# Mutating a minibinder against a YchJ family protein

The target is a YchJ family protein from Catenovulum sediminis.

Target sequence: MENCPCCSGLKFKDCCADKISRKNPAQTPLELMRARYSAYAVKDIDFLVFSQDSRTHSGNIRQEIVDFANAVKFIKLEIHNHQHDNETQGHVNFSAYYASNGQIHRLTENSQFIFKDGEWFYLSGDTDFSTLKINRNETCPCGSGKKFKRCCANK

Its site combines helical residues such as Glu64 and Phe68, strand residues such as His105, Glu109 and Phe129, and loop residues such as Ser58 and Asn101.

Starting binder, 91 residues: EEEIERLLDRIEELMEFLSSEQLDVLIPILMMRRVRGGFSPENRRLIQELIRALKKHAAKKRKRGDGHEDNEDKFQEAMKIIAELMRRLQQ

Backbone model:
Amino acid sequence: MENCPCCSGLKFKDCCADKISRKNPAQTPLELMRARYSAYAVKDIDFLVFSQDSRTHSGNIRQEIVDFANAVKFIKLEIHNHQHDNETQGHVNFSAYYASNGQIHRLTENSQFIFKDGEWFYLSGDTDFSTLKINRNETCPCGSGKKFKRCCANK
Amino acid sequence: EEEIERLLDRIEELMEFLSSEQLDVLIPILMMRRVRGGFSPENRRLIQELIRALKKHAAKKRKRGDGHEDNEDKFQEAMKIIAELMRRLQQ
């Protein structure tokens, strides 16, 4: 993947790749959020399990993440605001867009992150969902430049 | 709590009025909320059962061809009820 899925405008190798591999771990809540979004897009399940605070893990978290990642295709990320609230806590407010069953949906979340043992982890979020009406001949919201019918509508 | 049971009962009623496409929208929403955590094991089981029920209803409607018309008012109600249900199920 050449451009980073997180919509930062950077290449994947210069943006989220090193965060996902943990070669250069995320230094801020925003960097972690972008890395987690990119990990869903590339289906790096190990990173998604690792970077979600263990206190929130179910006994089936890996399979639950696989099931969700297979049910959607993430296509766009918009950051609305973010704060490093203090040394150990932060928040990111974002919208993630995904295709599912030929329709585009928007997930908007105010996510909480915590810093522990030198790394940031996803803790929780208040999530809201909506479905968008996208004309098939309209430019795809993913930013590919293709019409929706020839791009994300096939997902 | 009794309110959780009322919300579950209402969702089951609403499934009868929703198209297969509308039911399919609700499934990833529940999957994502389940992954985020904050649910007891019992409440995670309830969420899984609801996902299964949505899948069964959607499949049944596609098989019969009955999933033809969207019901936007009922869909918006279902979305609100799911949001309230998830809030109450969180620890």
């Amino acid at each position: 993947m050449e451009n980073c899925p997180c919509c930062s405008g950077l290449k994947f190798k210069d943006c989220c790749a090193d965060k996902i591999s943990r070669k250069n771990p995320a230094q801020t809540p925003l960097e972690l959020m972008r890395a987690r979004y990119s990990a869903y897009a590339v289906k790096d399940i190990d990173f998604l399990v690792f970077s979600q605070d263990s206190r929130t893990h179910s006994g089936n978290i890996r399979q639950e993440i696989v099931d969700f990642a297979n049910a959607v295709k993430f296509i766009k990320l918009e950051i609305h605001n973010h704060q490093h609230d203090n040394e150990t806590q932060g928040h990111v407010n974002f919208s993630a867009y995904y295709a599912s069953n030929g329709q585009i949906h928007r997930l908007t979340e105010n996510s909480q992150f915590i810093f522990k043992d030198g790394e940031w982890f996803y803790l929780s979020g208040d999530t809201d969902f909506s479905t968008l009406k996208i004309n098939r001949n309209e430019t795809c919201p993913c930013g590919s430049g293709k019409k929706f019918k020839r791009c994300c509508a096939n997902k | 709590e009794e309110e959780i049971e009322r919300l579950l009962d209402r969702i089951e009623e609403l499934m009868e009025f929703l198209s297969s496409e509308q039911l399919d929208v609700l499934i990833p929403i529940l999957m994502m909320r389940r992954v985020r955590g904050g649910f007891s094991p019992e409440n995670r089981r309830l969420i899984q059962e609801l996902i299964r029920a949505l899948k069964k209803h959607a499949a049944k409607k596609r098989k019969r061809g009955d999933g033809h018309e969207d019901n936007e008012d009922k869909f918006q109600e279902a979305m609100k009820i799911i949001a309230e249900l998830m809030r109450r199920l969180q620890q």

The binder initially meets the target mostly through helix 2. All structures here are computed models, and the outcomes drawn from them are predictions, not measurements. Each variant is built from and compared with the incumbent, the best design so far.

## Arg34→Asp/Val35→Ala

What happens when helix 2 has one charge reversed and the neighboring side chain shortened?

Result: The variant comes out far behind in the prediction and is dropped. In the incumbent, Arg34 forms a salt bridge with target Glu64, while Val35 rests against target Glu64 and Ile65 and hydrogen-bonds through its backbone to target Gln52. The variant cannot be placed reliably. Charge repulsion and lost packing are both plausible causes.

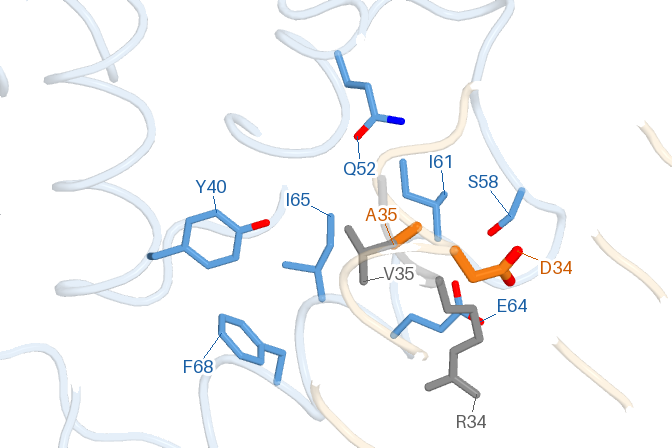
Arg34→Asp/Val35→Ala near target Gln52, Glu64 and Ile65, with old side chains gray, new ones orange and target residues blue. Here and below, any dashes link polar atoms that lie close in one sampled model; a bond that most other predictions lack is treated as absent in the text.

## Glu21→Gln

Does it matter whether this helix 2 residue is an acid or an amide?

Result: The prediction is about level, so the incumbent stays. Glu21 only grazes target Gln103, whereas Gln21 settles against it. The closer contact brings no evident benefit.

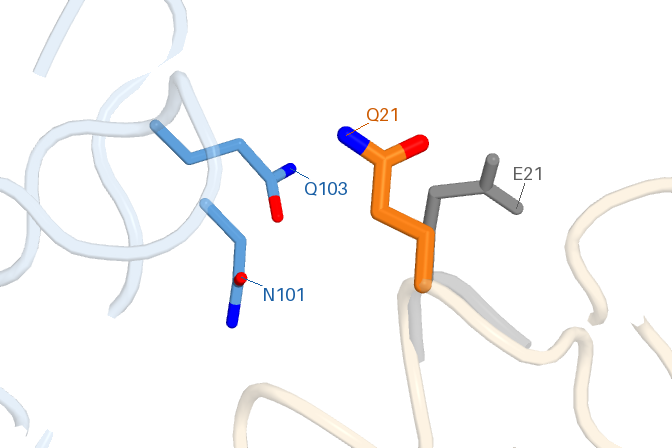
Glu21→Gln beside target Asn101 and Gln103.

## Arg34→Gly/Arg36→Ala

How does helix 2 fare with small residues replacing these arginines?

Result: It falls far behind in the prediction, and neither mutation is kept. Gly34 loses the salt bridge to target Glu64. Binder Arg36, despite lying near the target's own Arg36, pairs with target Glu109 and both touches and hydrogen-bonds to target Tyr122; alanine only skims that region. These losses probably matter, and glycine may also loosen the helix, but the effects are not separated.

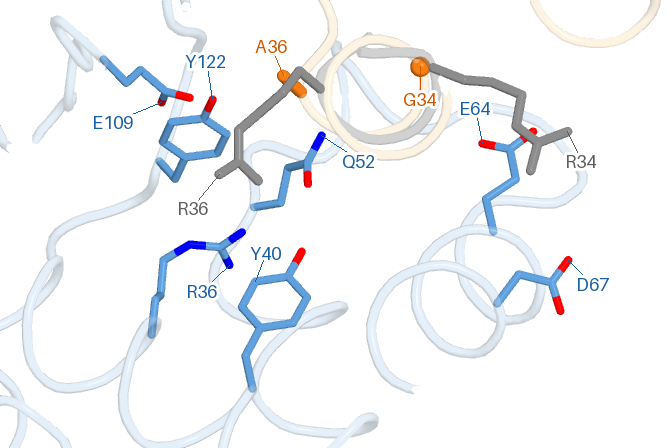
Arg34→Gly/Arg36→Ala with target Arg36, Glu64, Glu109 and Tyr122.

## Asp24→Glu/Val25→Leu/Arg34→Tyr/Arg44→Phe

What follows from lengthening two helix 2 side chains and replacing arginines in helices 2 and 3 with aromatics?

Result: The prediction puts this variant far behind, and it is discarded. The binder sits differently, with positions 24 and 25 leaving target Asn101 and His105. The arginines' salt bridges to target Glu64 are gone: Tyr34 lies by target His105 and Phe129 through Thr131, and Phe44 by target Gln103 and His105. Losing the charge pairs may release the original orientation.

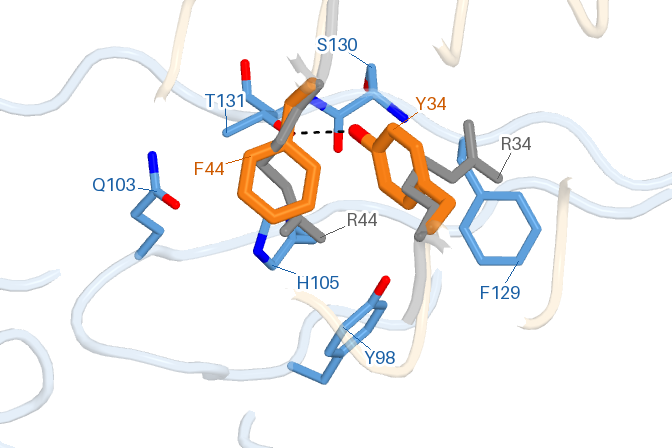
Arg34→Tyr/Arg44→Phe near target Gln103, His105, Phe129 and Thr131, with the old binder overlaid on the new pose.

## Val25→Gly

What does removing this helix 2 side chain do?

Result: The variant comes out ahead in the prediction and becomes the incumbent. Val25 presses against target His105, which Gly25 hardly reaches. Reduced contact does not itself explain the gain, though glycine may relieve crowding and let the helix sit more comfortably.

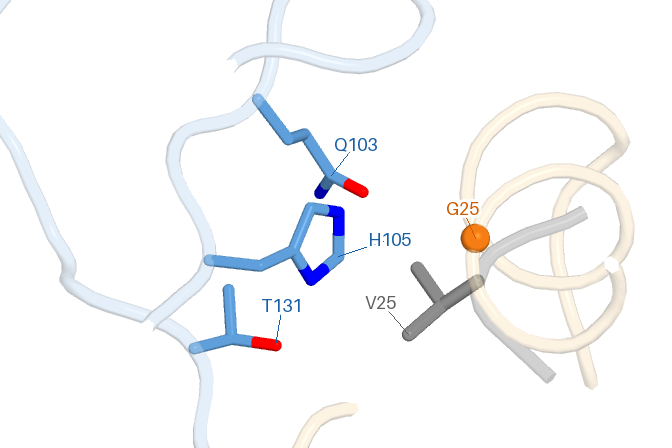
Val25→Gly with target Gln103, His105 and Thr131.

## Gly38→Gln/Phe75→Tyr

What comes of adding an amide to the loop after helix 2 and a hydroxyl to helix 4?

Result: This pair moves ahead in the prediction, and both mutations carry forward. Gly38 has no lasting target contact, while Gln38 hydrogen-bonds to the backbone of target Arg55. Phe75 brushes target Thr131, and Tyr75 brushes both that residue and target His105. The new hydrogen bond is a plausible contributor, but neither mutation is tested alone.

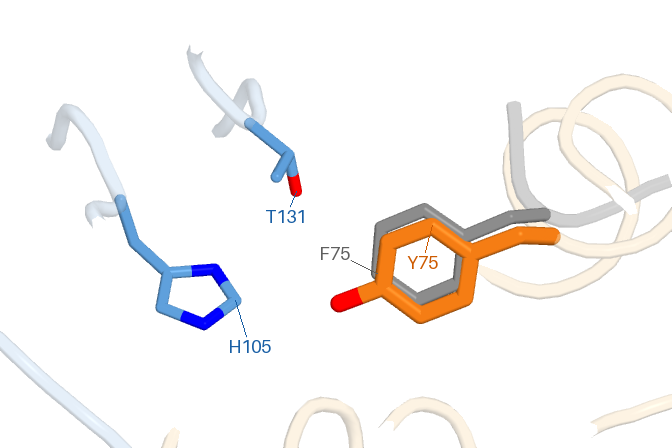
Phe75→Tyr beside target His105 and Thr131.

## Pro28→Val/Ile29→Val/Arg34→Met/Arg44→Gln

How do two new valines in helix 2 combine with neutral replacements for two arginines?

Result: They land far behind in the prediction, leaving the incumbent in place. Pro28 lies against target Phe68, Ala71 and Val72, whereas Val28 meets target Val72 and His105. Val29 retains contact with target Phe129. Met34 and Gln44 cannot form the arginines' salt bridges, including those to target Glu64. Altered packing and lost charge pairing could each contribute.

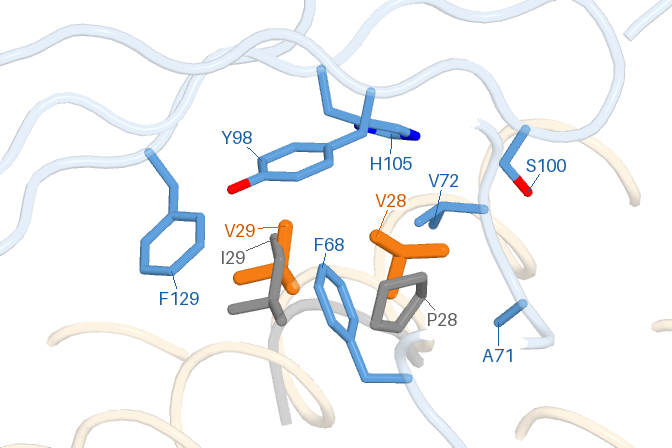
Pro28→Val/Ile29→Val among target Phe68, Ala71, Val72, His105 and Phe129.

## Arg44→Val

What if this helix 3 arginine alone becomes short and nonpolar?

Result: The variant comes out behind in the prediction, so Arg44 stays. Arginine leans on target Ser58 and pairs with target Glu64, while valine holds no consistent contact. Binder Arg34 also loses its bridge to that glutamate. Length and positive charge appear useful for reaching the target from helix 3.

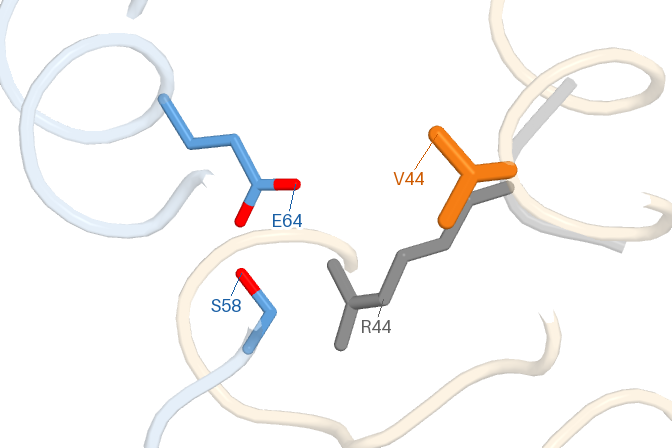
Arg44→Val with target Ser58 and Glu64.

## Ala83→Lys

What is the effect of a new positive charge on helix 4?

Result: The variant roughly ties in the prediction and is not adopted. Unlike alanine, Lys83 reaches the target, forming salt bridges with its Asp126 and Asp128. Meanwhile, binder Asp24 loses a hydrogen bond to target Asn101. The changes may offset each other, and exposed salt bridges often add little because water competes for the charges.

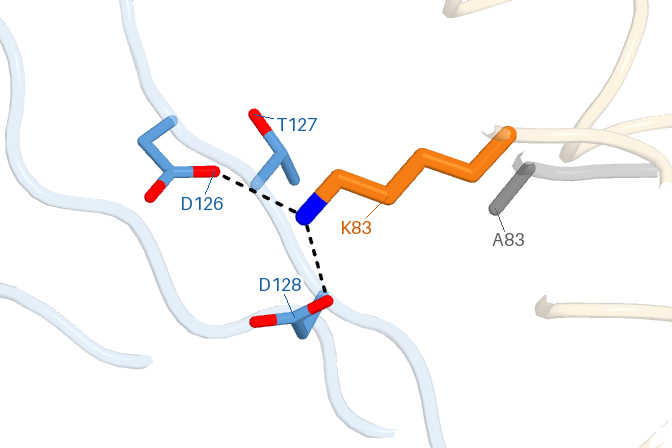
Ala83→Lys near target Asp126, Thr127 and Asp128.

## Arg34→Leu/Ala53→Val

How do branched nonpolar residues fare at these helix 2 and helix 3 positions?

Result: They come out about even in the prediction, and the incumbent remains. Leu34 still lies against target Glu64 but gives up the salt bridges to it and to target Asp67. Position 53 stays off the interface, while binder Glu72 and Tyr75 gain hydrogen bonds to target Thr131 and His105, respectively. The charge at position 34 seems dispensable here, with Arg44 still present.

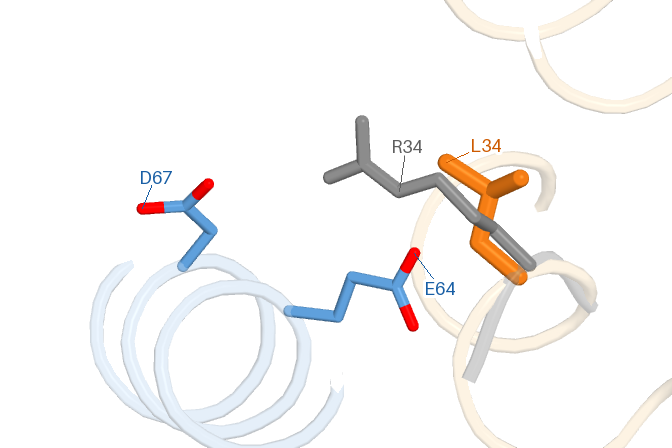
Arg34→Leu beside target Glu64 and Asp67.

## Arg34→Tyr/Arg44→Asn

What happens with an aromatic ring and a short amide in place of these arginines?

Result: The prediction leaves the variant far behind, and it is set aside. Tyr34 touches target Glu64 without charge pairing, and Asn44 loses hold of target Ser58 and Glu64. Binder Asp24 also parts from target Asn101. Leaving the glutamate without either arginine is a likely cost, although tyrosine's bulk could add to it.

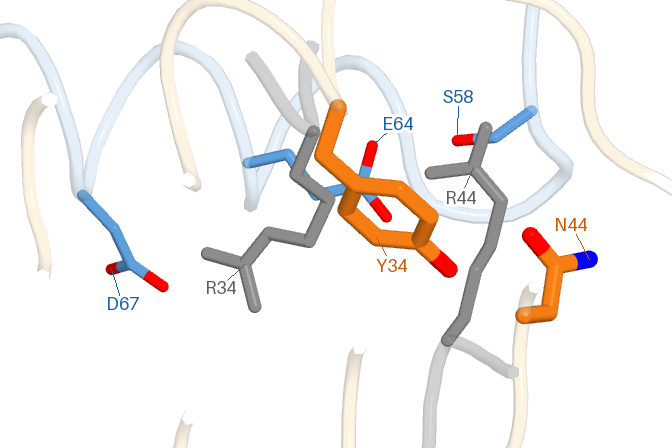
Arg34→Tyr/Arg44→Asn with target Ser58, Glu64 and Asp67.

## Glu16→Lys/Arg34→Leu/Met79→Glu/Ala83→Lys

What does redistributing charge across helices 1, 2 and 4 do?

Result: The variant comes out ahead in the prediction, and all four mutations enter the incumbent. Where Met79 only grazes target Phe129, Glu79 fits against target Phe129 and Ser130 and hydrogen-bonds to the side chain and backbone of target Thr131. Lys83 adds a salt bridge to target Asp128 and lies along target Phe129, hydrogen-bonding to its backbone.

Position 16 remains off the interface, and Leu34 again keeps contact with target Glu64 without a salt bridge. Since Leu34 and Lys83 each appear in an earlier level variant, Glu79 and Lys83 may work together along the target strand, though no variant isolates that pairing.

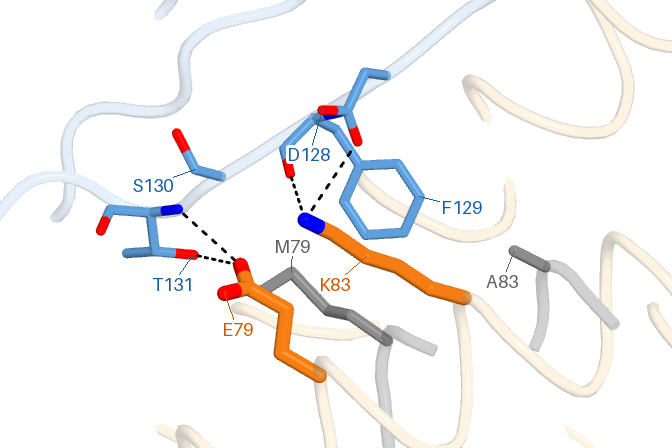
Met79→Glu/Ala83→Lys along target Asp128, Phe129, Ser130 and Thr131.

## Asp24→Gln

Does a longer, neutral side chain at this helix 2 position change anything?

Result: The prediction is essentially unchanged, and Asp24 is retained. In the incumbent it scarcely meets target Asn101, while Gln24 rests against that residue and hydrogen-bonds to it. The new bond may merely replace one with water.

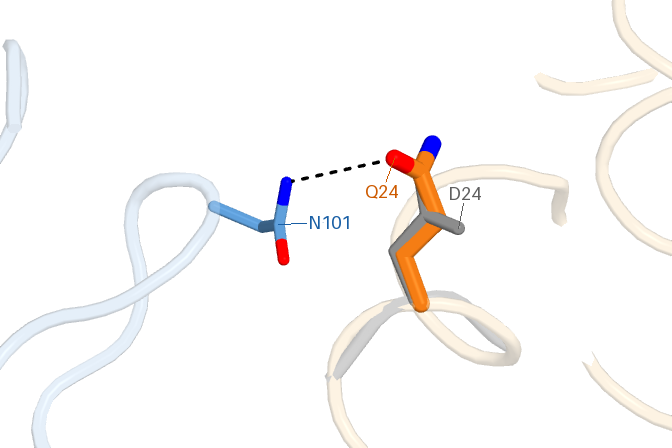
Asp24→Gln beside target Asn101.

## Gln48→Arg

What does another arginine on helix 3 do?

Result: It finishes about level in the prediction and is not carried forward. Gln48 has no persistent target contact, and Arg48 only brushes target Asn60 and Glu64. No salt bridge forms, so simply placing positive charge nearby seems insufficient.

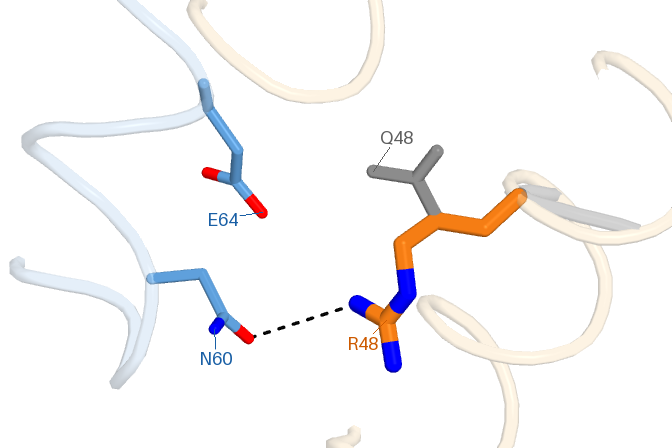
Gln48→Arg near target Asn60 and Glu64.

## Met32→Gly

How does the binder respond to losing this helix 2 side chain?

Result: It drops behind in the prediction, so methionine stays. Met32 nestles among target Phe68, Leu107, Thr127 and Phe129, whereas glycine makes only glancing contact with the two rings. A largely hydrophobic space is probably left unfilled, and a regained hydrogen bond from binder Arg33 to the backbone of target Thr127 does not compensate.

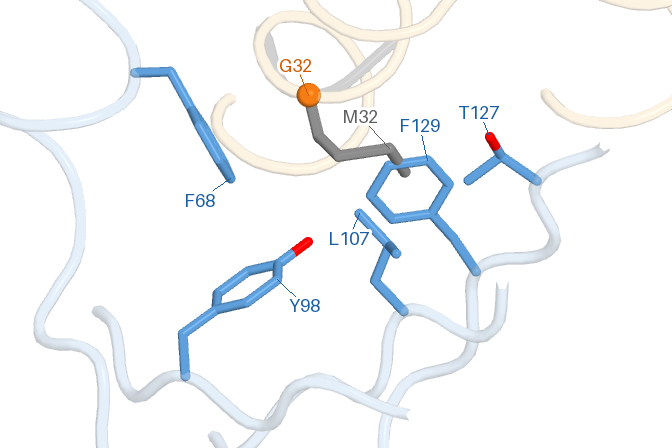
Met32→Gly among target Phe68, Leu107, Thr127 and Phe129.

## Gln22→Thr/Lys83→Tyr

What comes of a threonine in helix 2 together with a tyrosine in helix 4?

Result: The pair trails far behind in the prediction and is dropped. Neither residue at position 22 engages the target. Tyr83 loses lysine's salt bridge to target Asp128 and its contacts with target Phe129, and binder Ile29, Arg33 and Val35 each lose some packing. Position 83 is the likelier cause, although threonine's poor fit in helices could contribute.

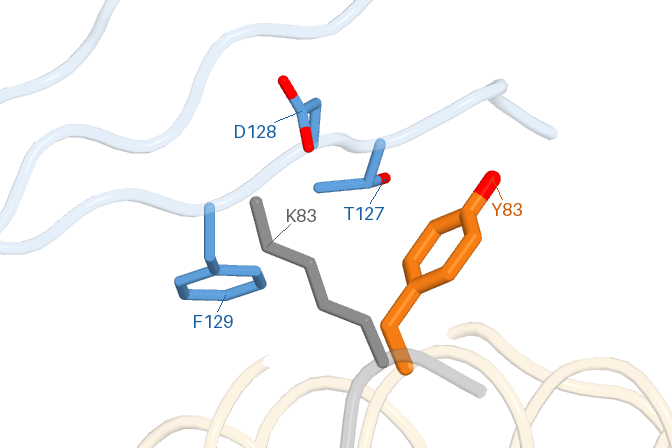
Lys83→Tyr with target Thr127, Asp128 and Phe129.

## Met32→Gln/Arg33→Ala/Arg44→Phe/Glu79→Asp

What happens when helices 2, 3 and 4 change together in this way?

Result: The variant comes out far behind in the prediction, and the incumbent stands. No dependable binding arrangement emerges. In the incumbent, Met32, Arg33 and Glu79 all touch target Phe129, and Arg44 pairs with target Glu64. Disturbing both areas probably removes too much support, but no single mutation can be blamed.

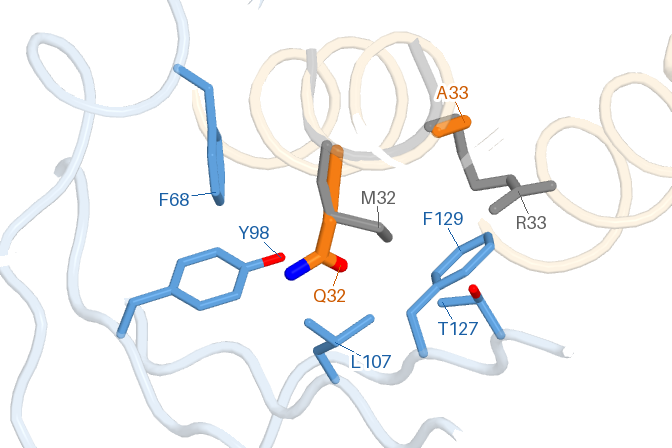
Met32→Gln/Arg33→Ala near target Phe68, Leu107, Thr127 and Phe129, with the variant overlaid on the incumbent's pose.

## The final design

The best design carries Glu16→Lys/Val25→Gly/Arg34→Leu/Gly38→Gln/Phe75→Tyr/Met79→Glu/Ala83→Lys. It comes out far ahead of the start in the prediction, with a confidently modeled interface.

Final sequence: EEEIERLLDRIEELMKFLSSEQLDGLIPILMMRLVRGQFSPENRRLIQELIRALKKHAAKKRKRGDGHEDNEDKYQEAEKIIKELMRRLQQ

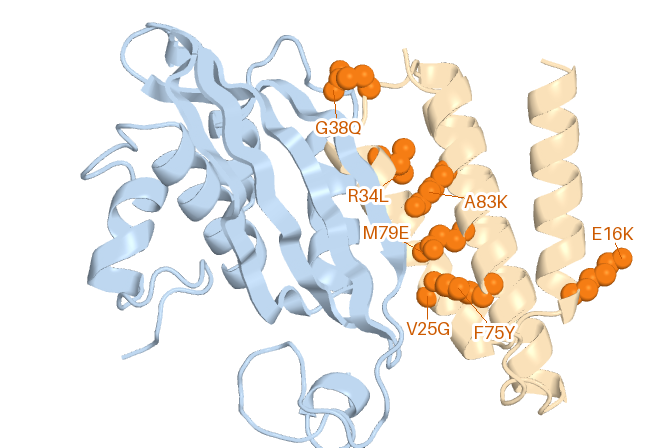
The whole final complex, with the target pale blue, the binder pale orange and side chains that differ from the start as orange spheres.

## What this target wants from a binder

The predictions favor a nonpolar face on helix 2. Binder Met32 fills the space by target Phe68, Leu107 and Phe129, flanked by binder Pro28, Ile29, Met31 and Val35. Glycine is preferred to valine at binder position 25, and position 34 accepts leucine as well as arginine.

Around that face, they favor long polar side chains: binder Arg44 reaching target Glu64, binder Arg36 meeting target Glu109 and Tyr122, and binder Glu79 and Lys83 lining the target strand from Asp128 to Thr131. Binder Gln38 and Tyr75 add hydrogen bonds to the backbone of target Thr56 and to target Thr131, respectively. Of these, only Arg44 has its value shown by a single mutation.

The predictions argue against stripping the side chain from Met32 or replacing Arg44 with a neutral residue, and, less certainly, against shrinking binder Val35 or Arg36 or putting tyrosine at position 83. Extra contacts from binder positions 21, 24 and 48 leave predicted binding about the same.